Side-chain replacements in a nanobody designed against an ArsR-type protein

A lysine projects from a helix of the target, a bacterial HTH arsR-type domain-containing protein, placing a positive charge beside an exposed leucine in the site that the nanobody covers. All structures here are computed, and the changes in binding are predictions that no experiment has checked.

Target sequence: MLMYARDNGATASDLQEPLVSDSVIEAATITLGMLADATRLRLMAALVEAESDVTALTRAVGAARPAVSQHLGKLRLAGLVQARRDGRRSVYAVTDPHVRRLVLEALRTAEHRVTDRPAHHAPAPRPAPAPSPGPPSTPAPAPTPTSNRTPT

Starting nanobody sequence: EVQLVESGGGLVQPGGSLRLSCAASGFTISNSVMAWYRQAPGKGRELVAGIDRDGDTFYADSVKGRFTISRDNAKNTLYLQMNSLRPEDTAVYYCAAVEFDDDPDVKPLHWGQGTLVTVSS

The predicted pose of the binder on its target:
């Protein structure tokens, strides 16, 4: 077996100052991976606004209860949400202010990307690539266009 | 009475392999999100791998490609296959579970007592 990295190239190691430990990087990538799912991000967006139960979260997200419960379990295991019993219902909350801020900044950053910013943005119309292949000449029946303008 | 009992830890040389097991009793793992954590001396517990009810998995970057989480619902047991072990994998490994609750009750997050893995020349 190749011995792992008993690297005696001390020169580079001696000069480096790791500002962030490997374990912190790893925990951060788990957190970001959990947020990189649309349903989980929608759940987090709702929970940073207010604590909530599964029933309200299913309505807010528009997903089935078993799927929401599974996503909440993953978020609990990752430490991003906490759960407590409140009478006969389970209440989920984001209690870590750093997690709350992370979610809000991710959404704000994304909002900038989808909302044209007037200052330094050149409008860059994306040519929708035509449904790309030049039709092999057979028109798919498109829905009837509805913006039929009738002259008066 | 929910229990999670880990086993399979031990001393192994770098590059070696181990398989950890977590036997569950008092609940059914097929309706749970299950995970493995580890805690090296002087450090906090960190998530290593998880598996959900549908079999979707997630891993810490440092173990991707080397570790595989799996479960056997008939034996009510969670596994962690650890290959290409490195000294930095040395830790106490813990099994954890969150039961799904179709009922409004929140189930506690369940923990095992841990099994020690030592990777040393």

Residues are numbered sequentially along each chain, without an antibody numbering scheme. In the starting model, that lysine, target Lys74, forms a salt bridge with binder Asp52, while target Leu77 is surrounded by binder Val33, Tyr37, Val98 and Leu109. The nanobody framework meets target Glu26 and Ile30, and CDR3 reaches the strands carrying target Arg85 and Ser90. Each mutant is made from and compared with the template, the best design so far.

The first mutant changes binder arginine 53 to asparagine in CDR2. The arginine hydrogen bonds to the backbone of target Pro66, and its own backbone bonds to target Gln70. Predicted affinity increases, and the mutant becomes the template. Asn53 keeps only the Gln70 bond, but the nanobody repositions: binder Asp56 and Phe58 engage target Lys74, and binder Leu47 meets target Ala78. The shorter, neutral side chain may let CDR2 settle nearer the positive lysine.

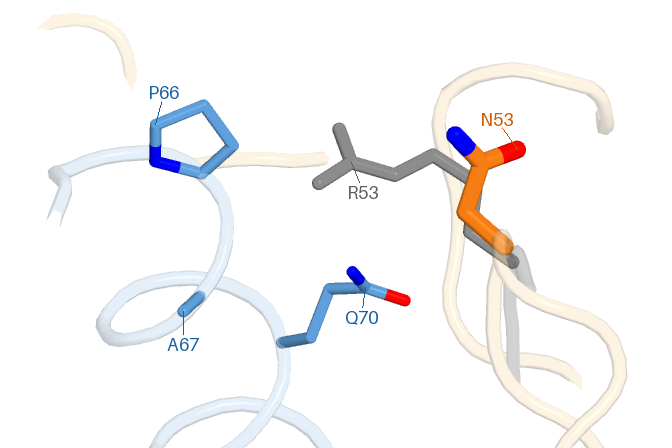
Binder arginine 53 (gray) to asparagine (orange), with target Pro66, Ala67 and Gln70 in blue. Dashes in these pictures mark polar contacts in a single prediction; the text goes by what most predictions agree on, which may be fewer bonds.

In CDR3, proline 108 to aspartate replaces a residue that only grazes target Arg76. The replacement increases predicted affinity and is carried forward. Asp108 lies at the fringe of target Arg76 and Arg85. As the binder shifts, its Val33, Asn53 and Pro104 gain contact with target Lys74, Gln70 and Arg65, respectively, while its Asp101 loses contacts. Attraction to the arginines or a freer backbone could be responsible.

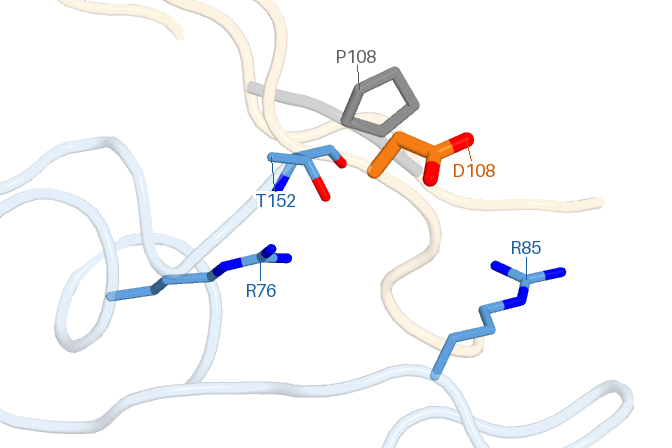
Binder proline 108 to aspartate, with target Arg76, Arg85 and Thr152.

Valine 106 to asparagine alters a CDR3 residue that rests against target Ser69 and Tyr92 and bonds through its backbone to target Ser90. Predicted affinity is essentially unchanged, so the template stays. Asn106 makes no lasting contact, and the salt bridge from binder Asp103 to target Arg65 disappears. The contacts do not explain why these losses cost so little.

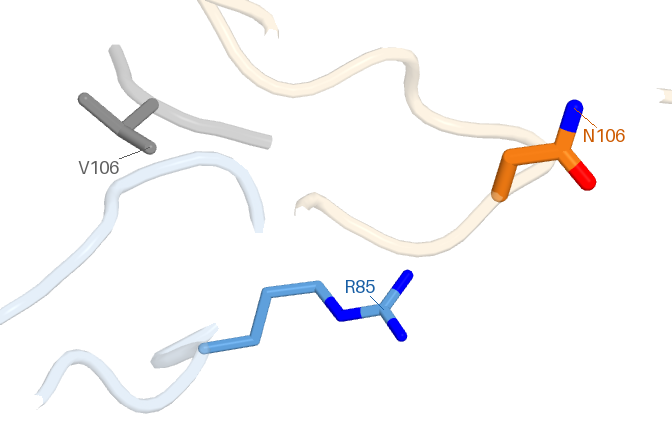
Binder valine 106 to asparagine, with target Arg85 and the old binder overlaid on the new pose.

The next replacement is alanine 35 to phenylalanine in CDR1, where the alanine methyl group touches target Leu77. Predicted affinity decreases sharply, and the template keeps alanine. The mutant cannot be placed reliably on the target, so no new contacts can be described. A bulky ring probably lacks room where the leucine sits against the nanobody.

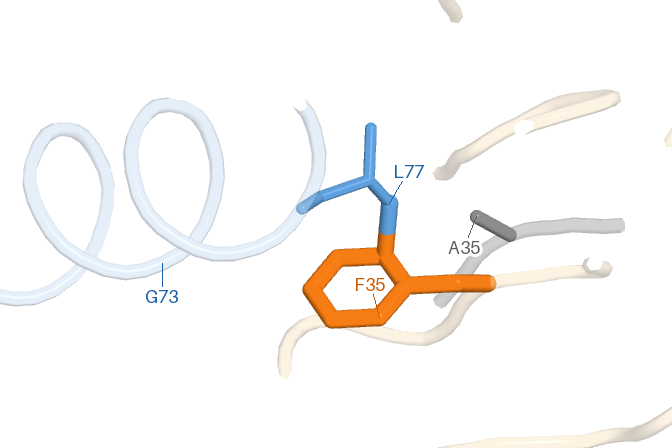
Binder alanine 35 to phenylalanine, with target Gly73 and Leu77.

Valine 106 to isoleucine enlarges the CDR3 residue that contacts target Ser69, Ser90 and Tyr92. There is no clear change in predicted affinity, and valine is retained. Ile106 only brushes target Arg85 and Ser90, and binder Asp56 loses its salt bridge to target Lys74. With both a polar and a larger hydrophobic replacement tolerated, this side chain appears to contribute little.

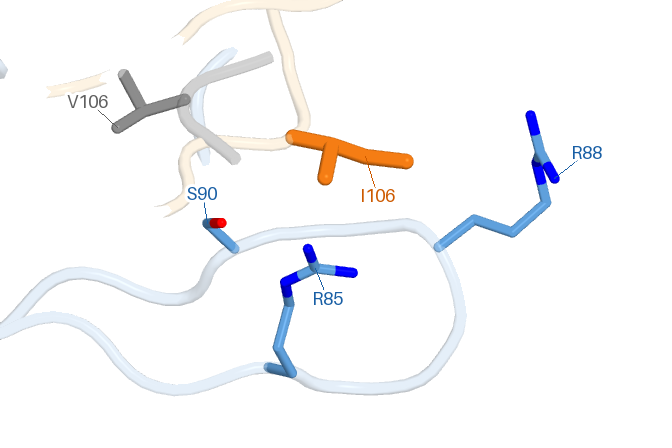
Binder valine 106 to isoleucine, with target Arg85, Arg88 and Ser90 and the old binder overlaid on the new pose.

Alanine 35 to valine puts a branched side chain at the CDR1 position touching target Leu77. Predicted affinity decreases, and the mutant is set aside. Val35 still meets the leucine, but binder Tyr37 no longer lies snugly against it, and the bridge from binder Asp56 to target Lys74 is lost. Taken with the phenylalanine result, this suggests a tight space in which the penalty grows with size.

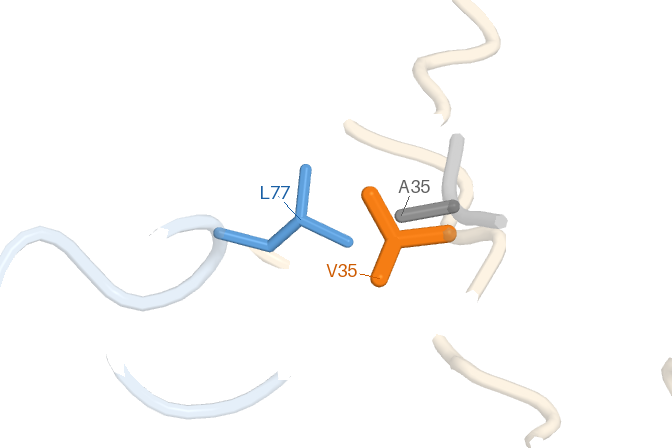
Binder alanine 35 to valine, with target Leu77.

In CDR2, aspartate 52 to asparagine changes a residue that lies against target Gln70 and forms a salt bridge with target Lys74. The result is a large decrease in predicted affinity, and the template is kept. Asn52 makes only marginal contact with either residue, and binder Leu47, Asn53 and Asp103 also lose interactions. Because asparagine has nearly the shape of aspartate, the negative charge is probably what anchors this loop on the lysine.

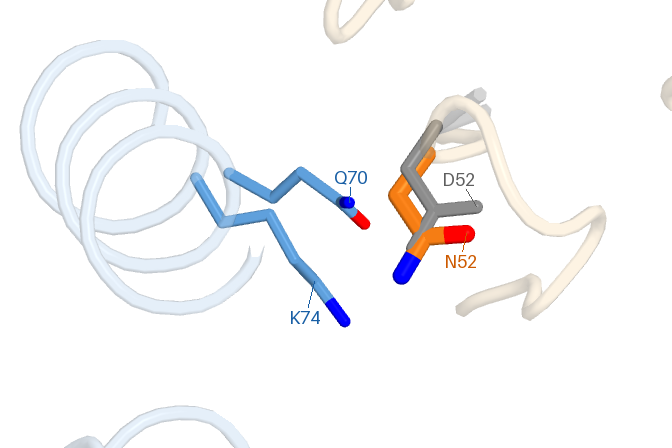
Binder aspartate 52 to asparagine, with target Gln70 and Lys74.

Phenylalanine 100 to tyrosine adds a hydroxyl to the CDR3 ring lying over target Ser69 and Gln70. Predicted affinity holds about level, leaving the template as it is. Tyr100 covers the same residues, although binder Asn53 and Val106 lose some packing. The shared ring seems to do the work, with no net benefit from the hydroxyl.

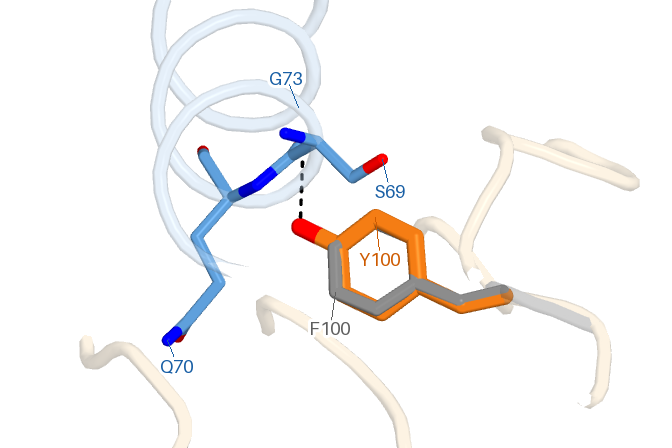
Binder phenylalanine 100 to tyrosine, with target Ser69, Gln70 and Gly73.

Phenylalanine 58 to tyrosine makes the same chemical change in CDR2, where the ring contacts target Met34 and Lys74. Here predicted affinity decreases, so phenylalanine stays. Tyr58 keeps the methionine contact but leaves the lysine. The binder moves, separating its Ala35, Leu47 and Asp56 from target Leu77, Ala78 and Lys74, respectively. The hydroxyl may be hard to accommodate between the methionine and the hydrocarbon stem of the lysine.

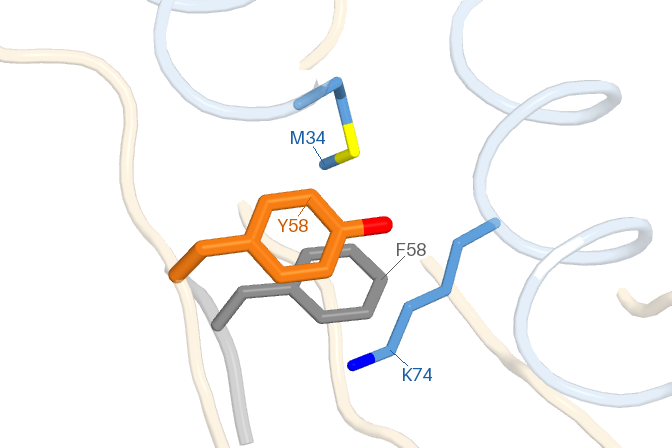
Binder phenylalanine 58 to tyrosine, with target Met34 and Lys74.

Proline 104 to aspartate replaces a CDR3 residue that touches target Arg65 and Pro66 and makes a backbone hydrogen bond to target Ser69. Predicted affinity increases, making this mutant the template. Asp104 keeps the Pro66 and Ser69 interactions but forms no salt bridge itself. Binder Asp101 now pairs with target Arg85, and binder Asp105 engages target Ser90 and Tyr92, while binder Asp103 loses its bridge to target Arg65. The gain may come from loop rearrangement once the rigid proline is gone.

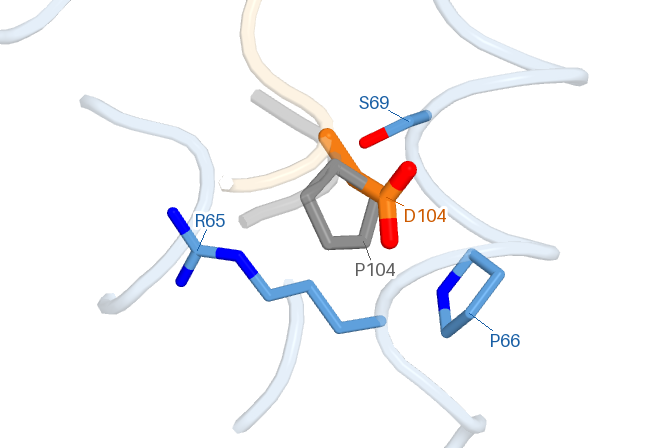
Binder proline 104 to aspartate, with target Arg65, Pro66 and Ser69.

Phenylalanine 100 to serine exchanges the CDR3 ring over target Ser69 and Gln70 for a small polar group. This replacement decreases predicted affinity and is not adopted. Ser100 touches both residues and adds a backbone bond to Ser69. The binder shifts and gains other polar contacts, but its Ala35 leaves target Leu77 and its Asp101 no longer pairs with target Arg85. Since tyrosine is tolerated, a broad aromatic surface probably provides support that the new bonds cannot replace.

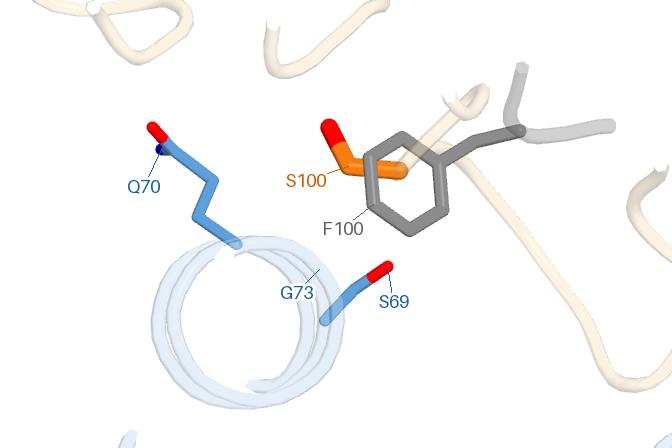
Binder phenylalanine 100 to serine, with target Ser69, Gln70 and Gly73.

Aspartate 103 to tryptophan changes a CDR3 residue whose backbone bonds to target Arg65. Predicted affinity remains much the same, and the template keeps aspartate. Trp103 preserves that bond and leans on target Arg88, and binder Asp105 gains a bridge to Arg65. These gains may be offset by the loss of contact between binder Ala35 and target Leu77 and between binder Phe100 and target Gln70.

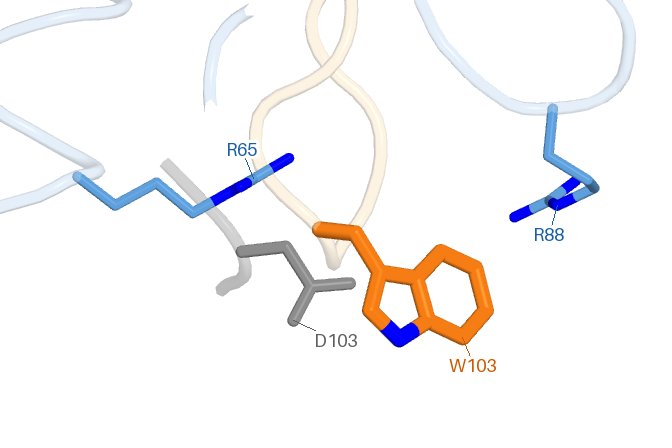
Binder aspartate 103 to tryptophan, with target Arg65 and Arg88.

Aspartate 56 to glutamate lengthens a CDR2 side chain that forms a salt bridge with target Lys74. No appreciable change in predicted affinity follows, and the template stands. Glu56 maintains the bridge, and binder Asp105 pairs with target Arg65. The flexible lysine can apparently reach an acid of either length.

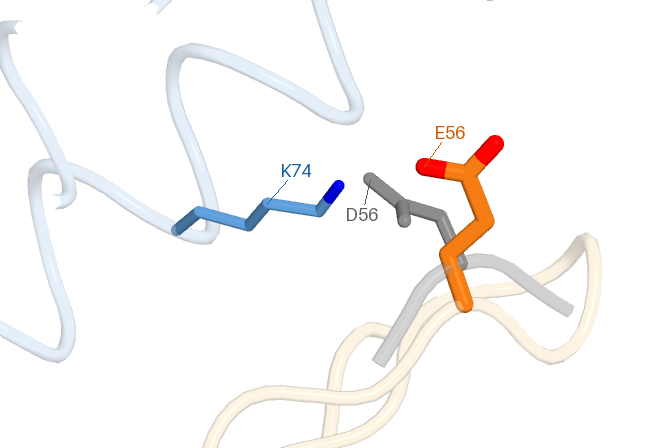
Binder aspartate 56 to glutamate, with target Lys74.

Aspartate 104 to serine removes the charge from the CDR3 residue that touches target Pro66 and bonds to target Ser69. Predicted affinity is about the same, so aspartate remains. Ser104 keeps the backbone bond to Ser69 and rests against target Arg65. This supports the inference that the earlier gain at this position owes more to losing proline than to adding charge.

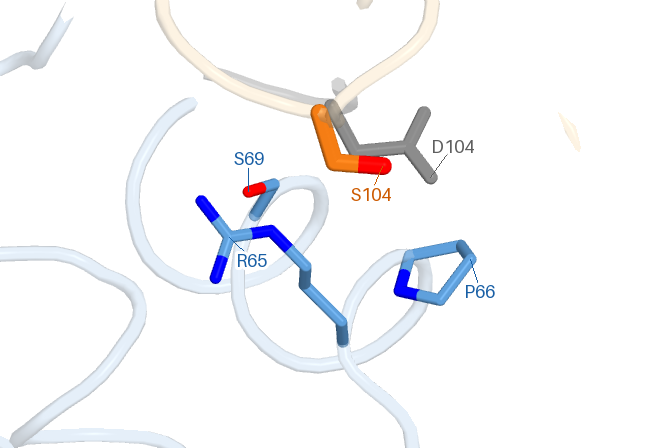
Binder aspartate 104 to serine, with target Arg65, Pro66 and Ser69.

Lysine 107 to alanine shortens a CDR3 residue in only glancing contact with target Arg85. Predicted affinity increases, and the replacement joins the template. In the shifted complex, the Ala107 backbone hydrogen bonds to target Arg76 and Ser90. Binder Asp104 bonds to target Ser69 through its side chain, and binder Asp105 pairs with target Arg65, although binder Asp101 loses its bridge to Arg85. Removing a long, positive side chain probably lets the loop approach this arginine-rich surface.

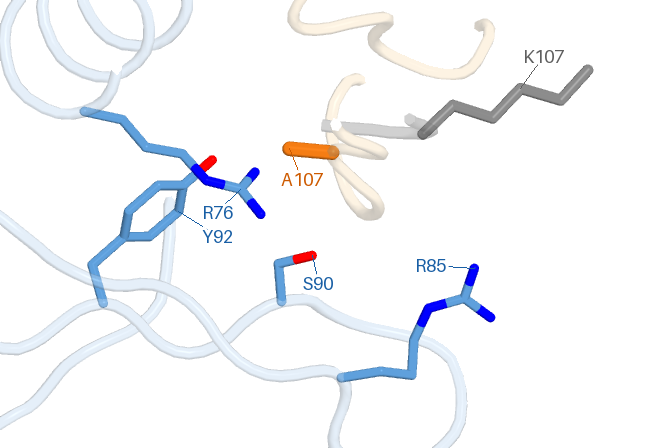
Binder lysine 107 to alanine, with target Arg76, Arg85, Ser90 and Tyr92.

This mutant is the best design overall, combining arginine 53 to asparagine, proline 104 to aspartate, lysine 107 to alanine and proline 108 to aspartate. Its predicted affinity is far higher than that of the starting nanobody. The interface is modeled with confidence and includes a salt bridge from binder Asp108 to target Arg85.

Final nanobody sequence: EVQLVESGGGLVQPGGSLRLSCAASGFTISNSVMAWYRQAPGKGRELVAGIDNDGDTFYADSVKGRFTISRDNAKNTLYLQMNSLRPEDTAVYYCAAVEFDDDDDVADLHWGQGTLVTVSS

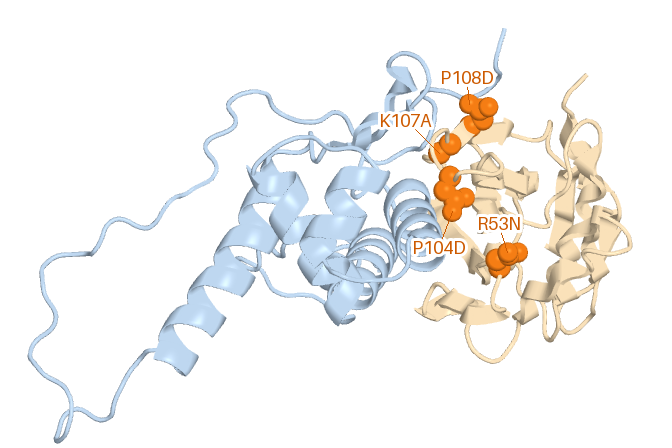
The final complex, with the target in pale blue, the binder in pale orange and the side chains that differ from the start as orange spheres.

The predictions favor a binder built around target Lys74 and Leu77. The lysine is best served by a negative charge at binder position 52, accompanied by either acid at 56 and phenylalanine at 58. The leucine fits among binder Val33, Tyr37 and Val98, with a small alanine at 35. An aromatic ring is preferred at binder position 100, over target Ser69. Replacements to avoid are added bulk at 35, a neutral amide at 52, tyrosine at 58 and serine at 100.

Around this core, the predictions favor asparagine over arginine at binder position 53 and an acidic CDR3 facing the target's arginines, with binder Asp105 and Asp108 supplying salt bridges. Binder positions 103 and 106 tolerate the replacements tried. The loop fares better without proline at 104 or 108, and with a small neutral residue in place of lysine at 107.